# Substitutions in a minibinder against a Legionella ThiS-family protein

The site on this Legionella ThiS-family protein posed a mixed chemical problem. Its strands and loops set small nonpolar side chains among tyrosines and asparagines, and it ended in a glycine-tipped tail offering little but backbone. A binder had to cover greasy patches while still satisfying the polar groups between them.

Target sequence: MAKVNVHSSLVRFTDNQNQLELPIDNTSQLIPLLCQYYEKLRANILDSDGALTPYVNIYVNGKNLNQLQDIPISENDNIDIVTALVGG

Starting 87-residue minibinder: SNLDDLEDLSFDEQEDLFFFTMDIFAANEGMSAEELYELAKTRVAKKLGERYLKVFKRDFKDNKELLVKHYFDSKAQMEALRAKRLQ

Co-folded model of the target and the binder:
């Protein structure tokens, strides 16, 4: 189970949990599994094309997901989801 | 003090806070994340006020380096979003 740290502005969309445990095995699964488990989160982090909105970033050990190839994730990795805007 | 007074800013207010903060970070790029945070905090308090300051501090509470990186990573996309919304 991977640990996902949720930015305070998004916590209300993850059942008031600032840290999630999800069965993520690699980085390509991050967005699909987050949105599968938390439908309210999906509405606030994806655009109409199903891509992350431009003001949302996901970091794996401090490195932006958009700069990563698909790599394995383990329980020792730190995953952070951050947004500049909510509700747009 | 009432926690409900820390309600979310409107979308426009959040955008204003982002760009206010981003301008400070960009102008002071040689500073550490902690120094950037303290500088921006002081200016948010002075220029934007208590409601914005409370949101600013909440957002940066645990990982200042990551949040500073997030601002720089988001700059171009936030500028494009604002331009599309305005014109």
């Amino acid at each position: 189970m991977a640990k996902v740290n949720v930015h305070s502005s998004l916590v209300r969309f993850t059942d008031n949990q600032n840290q999630l445990e999800l069965p993520i095995d690699n980085t390509s699964q991050l967005i699909p599994l987050l949105c599968q488990y938390y439908e309210k989160l999906r509405a606030n982090i994806l655009d109409s094309d199903g891509a992350l909105t431009p003001y949302v970033n996901i970091y794996v050990n401090g490195k932006n997901l958009n700069q990563l190839q698909d790599i394995p994730i383990s329980e020792n990795d730190n995953i952070d989801i951050v947004t500049a805007l909510v509700g747009g | 003090s009432n926690l409900d007074d820390l309600e979310d800013l409107s979308f426009d207010e959040q955008e204003d806070l982002f760009f206010f903060t981003m301008d400070i970070f960009a102008a002071n790029e040689g500073m550490s994340a902690e120094e950037l945070y303290e500088l921006a905090k002081t200016r948010v308090a002075k220029k934007l006020g208590e409601r914005y300051l409370k949101v600013f501090k909440r957002d940066f509470k645990d990982n200042k380096e990551l949040l500073v990186k997030h601002y720089f990573d988001s700059k171009a996309q936030m500028e494009a979003l604002r331009a599309k919304r305005l014109q």

All structures and binding outcomes here were computed, not measured. Each variant was built from, and compared with, the best design so far, called the template. Target residues are labelled as such, and all others belong to the binder.

## Q14M/D73E/M78E

In the Q14M/D73E/M78E variant, the predicted interaction was weakened. In helix 1, M14 lost the glutamine's hydrogen bond to the target V86 backbone. In helix 4, E73 kept the bonds to target Y59 and N64, while E78 bonded to target Y55 but left target A84 and L85. Lost nonpolar cover may have contributed, though no substitution was isolated.

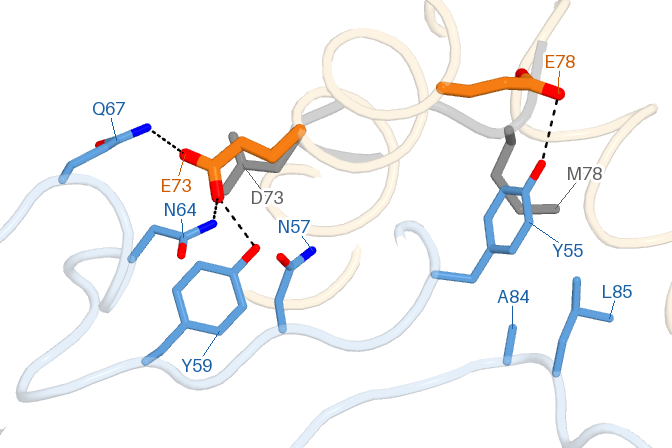
D73E and M78E near target Y55, Y59 and N64, with old side chains gray, new ones orange and target residues blue. These views use one predicted model apiece and draw its polar contacts as dashes; the text follows the consensus of the predictions, so the two can differ.

## F60L

Built with F60L, the binder was predicted to be neither stronger nor weaker. The helix 3 phenylalanine had no steady target contact, whereas leucine reached target H7 and V82. H70 lost its bond to the target A84 backbone, perhaps offsetting the gain.

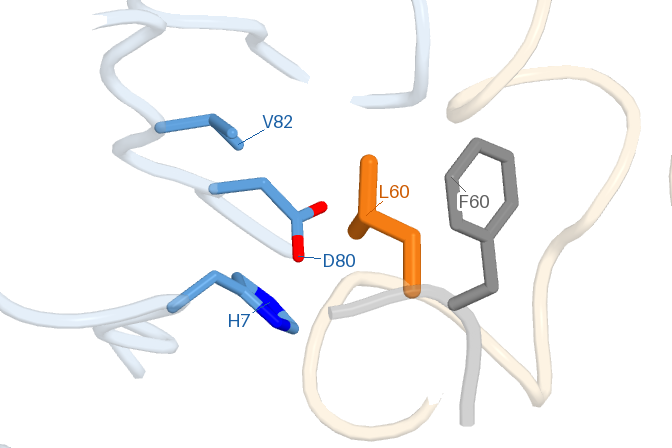
F60L near target H7 and V82, with the old binder laid onto the new pose.

## L66H

With L66H, expected affinity fell sharply. The helix 4 leucine had rested against target Y59 and D80, and with histidine the complex could not be modelled reliably. A polar ring probably suited this spot poorly.

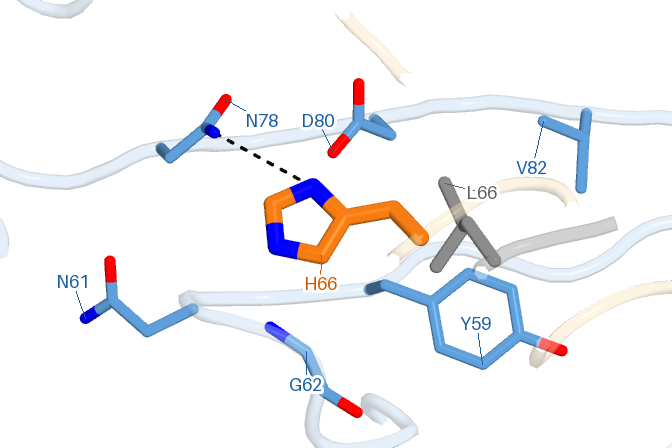
L66H near target Y59, D80 and V82.

## V44I

Carrying V44I, the binder was predicted to be no different from the template. Neither side chain at this helix 2 position made lasting contact with the target.

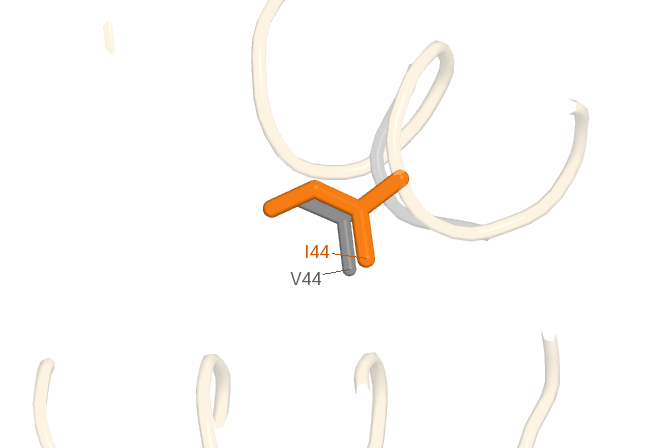
V44I, with no target residue close enough to draw.

## D8W/D59Y/M78A

D8W/D59Y/M78A counted as a loss for predicted binding. W8, in a loop, gave up the salt bridge to target R12, and A78 lost the methionine's packing against target Y55, A84 and L85. The helix 3 tyrosine extended its contacts from target H7 to target T83, A84 and L85, apparently without making up the difference.

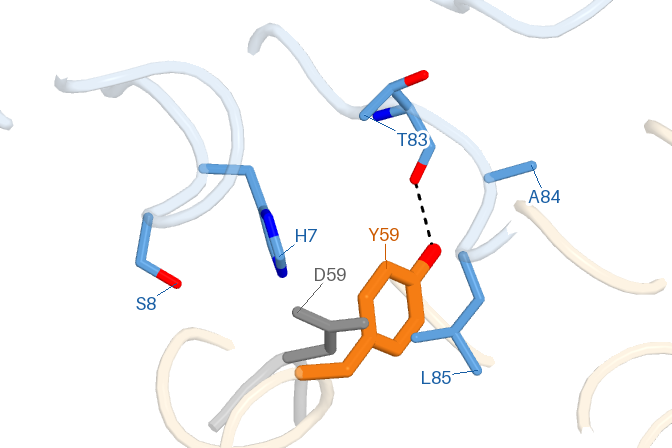
D59Y near target H7, T83, A84 and L85.

## Q77L

In the Q77L variant, the modelled interaction was preserved. Leucine in helix 4 lay against target P54 as glutamine had, suggesting that either side chain could cover the proline ring.

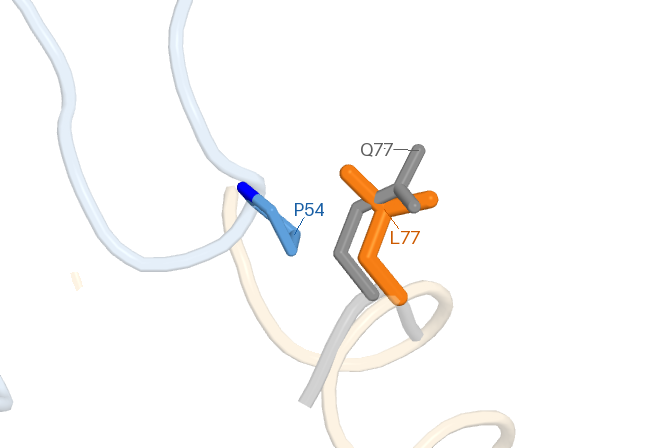
Q77L beside target P54.

## F11L/F18H/S74G

The F11L/F18H/S74G variant was predicted to be the weaker binder. In helix 1, F11 had covered target L85, G87 and G88, but leucine only grazed target V86, and H18 loosened the contact with target A84. G74 in helix 4 lacked the hydroxyl that had bonded to target N57. Any of these losses could have mattered.

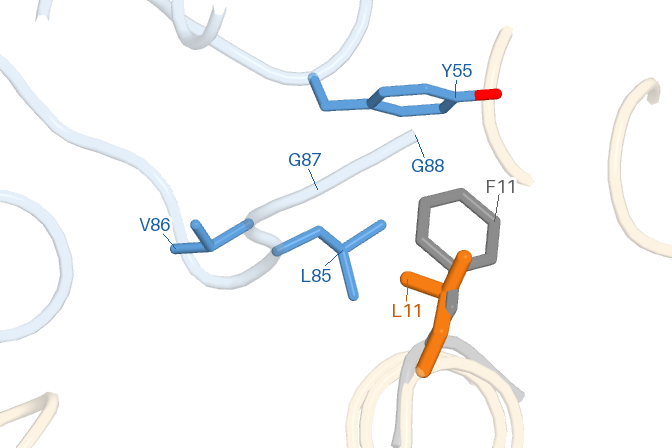
F11L near target L85, V86, G87 and G88.

## K69L

With K69L, expected affinity dropped steeply, and no dependable binding arrangement emerged. The helix 4 lysine had lain against target Y59, a fit that the shorter, branched leucine may have been unable to copy.

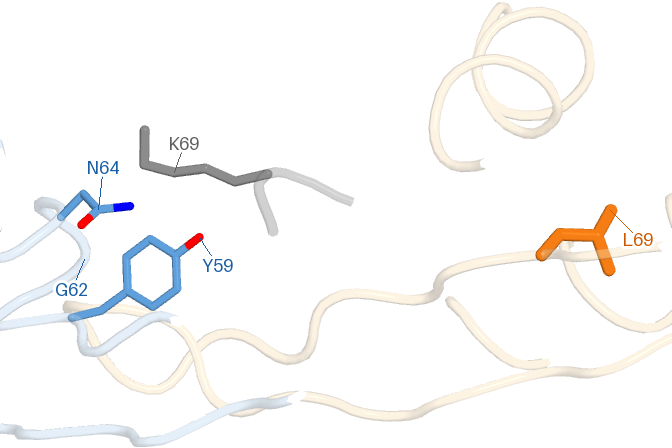
K69L near target Y59, G62 and N64, with the variant laid onto the earlier design's pose.

## K69M

Carrying K69M, the binder was predicted to match the template. Methionine kept the contact with target Y59 and also reached target G62. In this background, a long, unbranched chain seemed to matter more than charge.

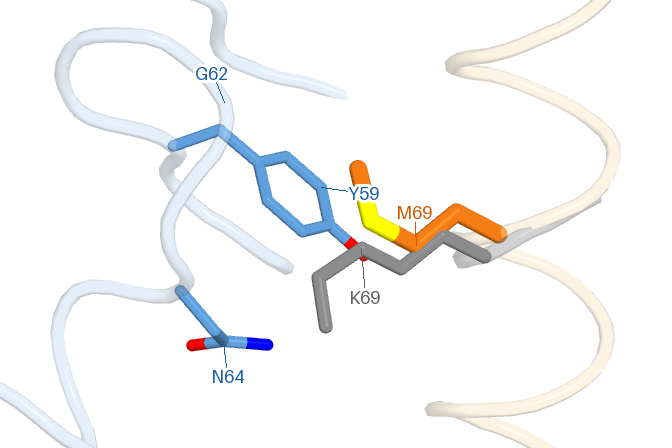
K69M near target Y59, G62 and N64.

## D62E

D62E was a win for predicted binding and became the template. Neither acid in helix 3 touched the target steadily, so the effect was presumably indirect. F11 gained target V86, L67 gained target V82, and Q77 bonded to the target P54 backbone, although the salt bridge from D8 to target R12 disappeared.

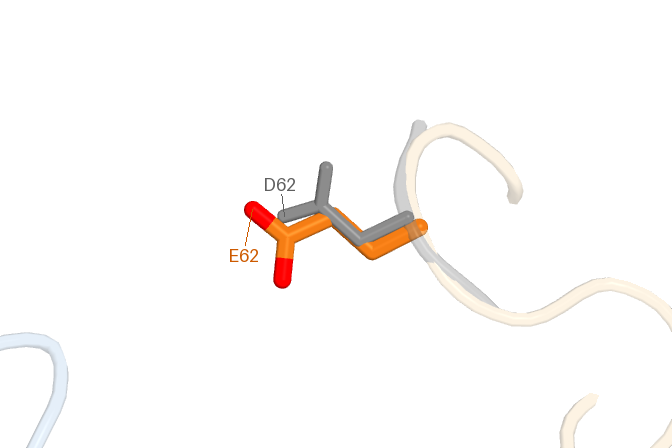
D62E, with no target residue close enough to draw.

## L3E/Q14L/H70Q

In the L3E/Q14L/H70Q variant, the predicted interaction was greatly weakened. Loop position 3 stayed off the target. L14 traded a bond to the target V86 backbone for packing against target L85. In helix 4, Q70 lost the histidine's bond to target N57, bonding instead to target Y55 and Y59. The blame could not be divided.

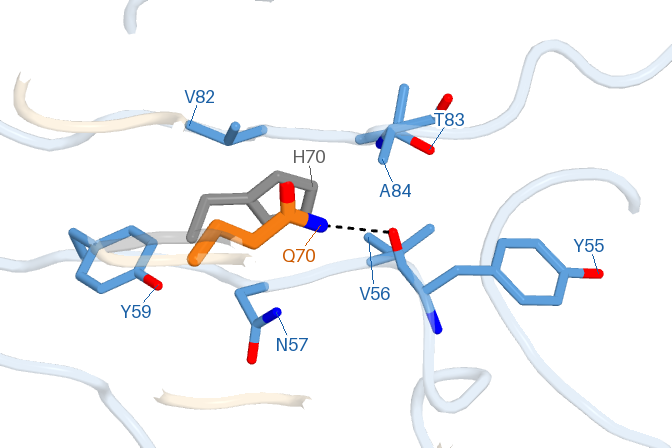
H70Q near target Y55, N57, Y59 and V82.

## E15M/R58L/L66V

Built with E15M/R58L/L66V, the binder was predicted to be much weaker. Its pose shifted, and F11 left the target's tail. M15 in helix 1 met target Y55 and A84 instead of target L85, while L58 in helix 3 lost target S8. V66 still touched target Y59 and D80, so retaining those contacts was evidently not enough.

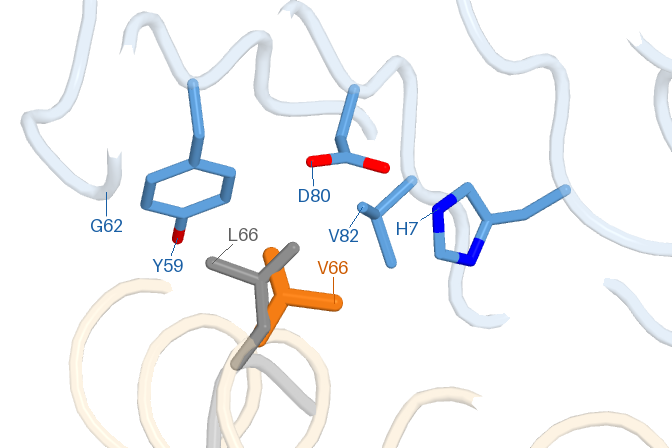
L66V near target Y59, D80 and V82.

## Y71F

With Y71F, expected affinity decreased. The helix 4 tyrosine had only brushed target A84, and phenylalanine made no steady contact. Q77 lost its bonds to target P54, N57 and N66, hinting that removing the hydroxyl changed how the helix sat.

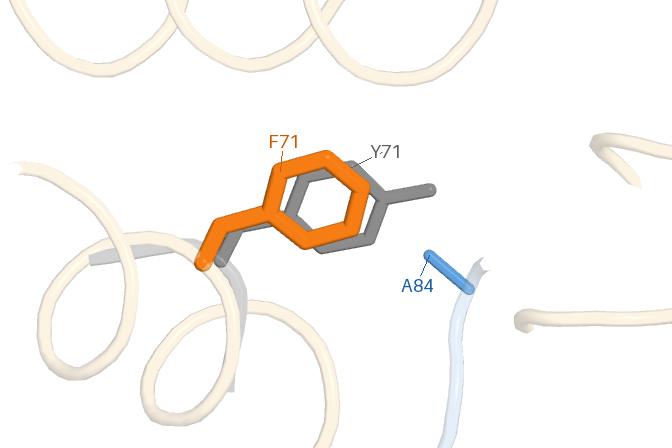
Y71F beside target A84.

## S74K

Carrying S74K, the binder was predicted to be far weaker than the template. Serine had bonded to target N57, whereas lysine reached across to target P54 and Y55, and Q77 lost its hold on that proline. The position probably suited a small polar side chain.

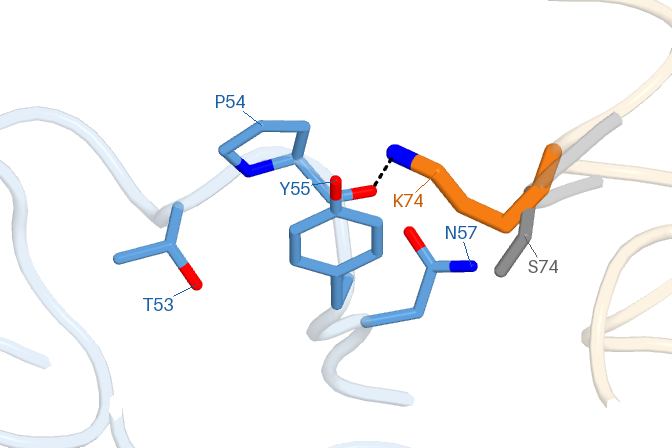
S74K near target P54, Y55 and N57.

## F11K/H70S/Y71F

F11K/H70S/Y71F was a gain for predicted binding and became the template. The pose shifted. K11 bonded to target Y55 and kept target L85 but released the rest of the tail, where L9 now formed a backbone-to-backbone hydrogen bond with target G87. S70 retained the bond to target N57, and F71 settled against target A84 and V86. Since Y71F alone had been unfavorable, its value probably depended on the accompanying substitutions.

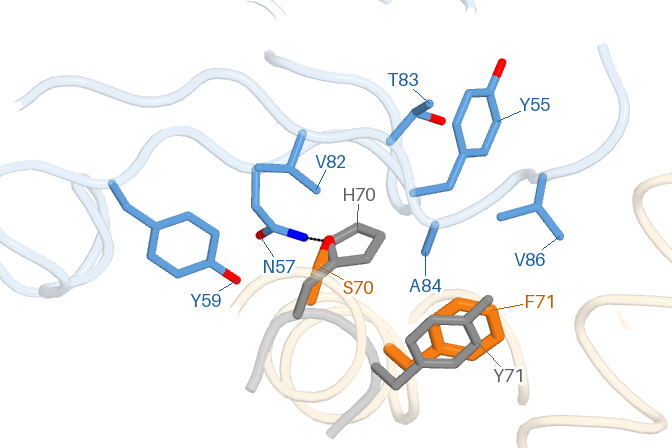
H70S and Y71F near target N57, Y59, A84 and V86.

## E34D/D59H/L66F

In the E34D/D59H/L66F variant, the modelled interaction was severely weakened. Position 34 in helix 2 remained off the target. H59 bonded to the target T83 backbone in place of the aspartate's bonds to target S8 and G87, and L9 also let go of target G87. F66 exchanged target V82 for target H7. Losing the grip on the tail was one plausible cause.

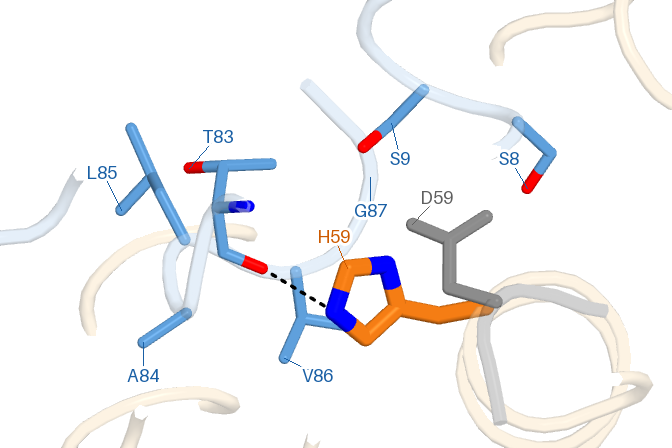
D59H near target S8, T83, V86 and G87.

## K69M

Built from the current template, the K69M variant was predicted to be the weaker binder. Methionine still lay against target Y59, but K11 lost packing with target Y55, D59 with target S8, and L67 with target V86. The earlier tolerance apparently depended on the background.

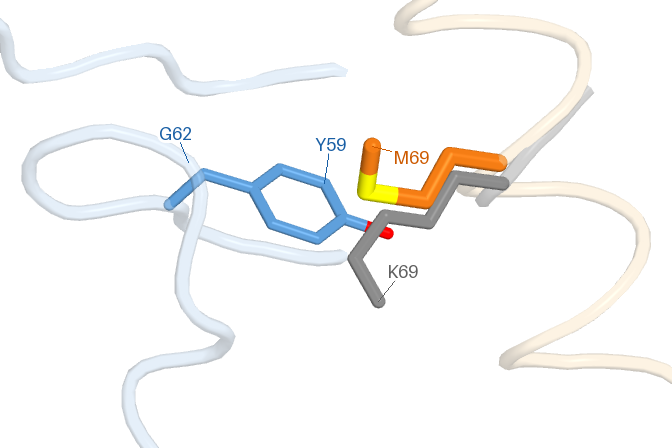
K69M near target Y59 and G62.

## Q14A/S70H/F71Y

With Q14A/S70H/F71Y, expected affinity declined. Alanine kept little of the glutamine's packing against target L85, G87 and G88. The restored H70 added contacts with target T83 and A84, but Y71 only skimmed target A84, and L9 lost target G87. This fitted a role for S70 and F71 in securing the tail, although Q14A clouded the comparison.

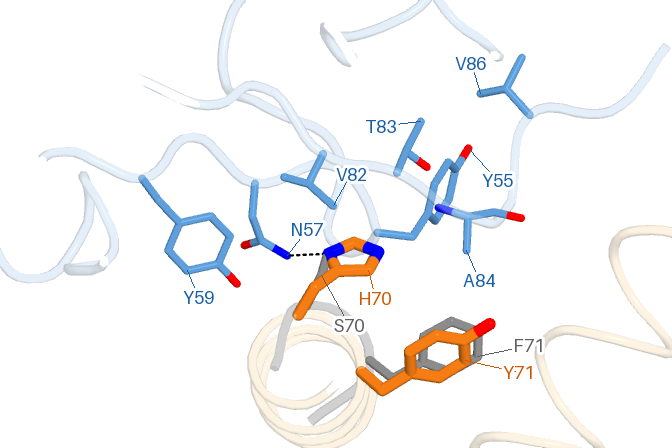
S70H and F71Y near target N57, Y59, A84 and V86.

## L3D

Carrying L3D, the binder was predicted to be stronger, and the substitution was kept. Neither loop residue contacted the target steadily. F18 gained packing with target Y55 and S74 bonded to its backbone, while K11 left it. These changes did not clearly explain the improvement.

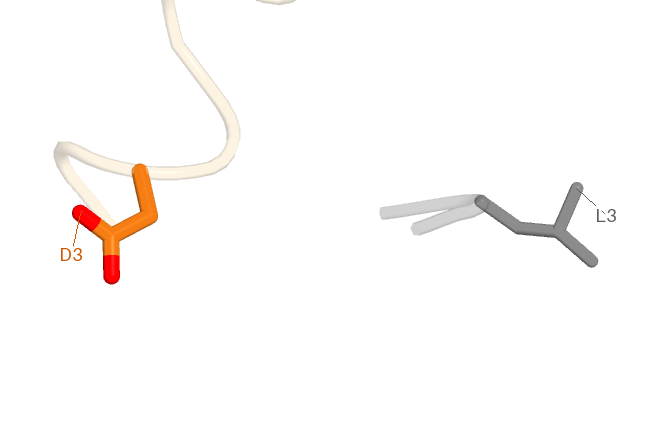
L3D with the old binder laid onto the new pose and no target residue close enough to draw.

## The resulting design

The best design carried L3D/F11K/D62E/H70S/Y71F. It was predicted to bind far better than the start, with a confidently modelled interface.

Final sequence: SNDDDLEDLSKDEQEDLFFFTMDIFAANEGMSAEELYELAKTRVAKKLGERYLKVFKRDFKENKELLVKSFFDSKAQMEALRAKRLQ

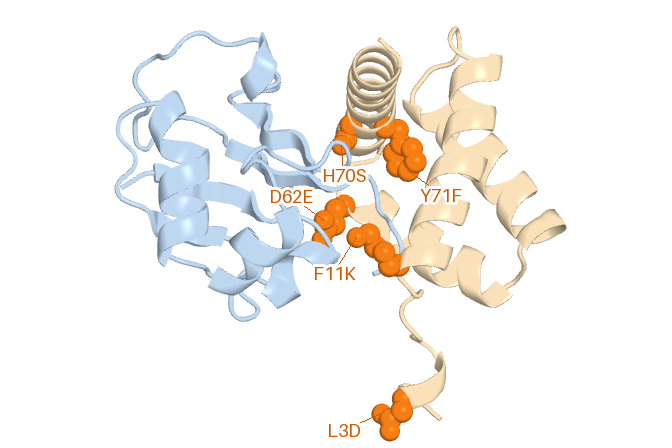
The final complex, with the target pale blue, the binder pale orange and side chains that differ from the start as orange spheres.

## What the target wants from a binder

The predictions favored a helix 4 face that mixed nonpolar cover with well-placed polar groups. Leucine at 66 and lysine at 69 covered target Y59, and D73 bonded to target Y59 and N64. Serines at 70 and 74 bonded to target N57. M78 covered target P54 and Y55, while position 77 accepted glutamine or leucine when tested.

At the target's tail, the favored arrangement paired hydrogen bonds to backbone with nonpolar packing. L9 and D59 bonded to target G87, R58 bonded to target G88, and Q14 lay against both glycines. F18 and F71 covered target A84, and L17, L67 and F71 met target V86. Phenylalanine at 71 was favored only in the company of K11 and S70. Acidic D3 and E62 each improved predicted binding, apparently indirectly, although E62 eventually reached target H7 and S8.

The predictions argued most directly against histidine at 66, leucine at 69 and lysine at 74. Other replacements at 66, and those at 14, 59 and 78, fared poorly too, but only in combinations. Added contacts alone did not ensure a gain, and both K69M and Y71F showed why a substitution needs rechecking when the pose changes.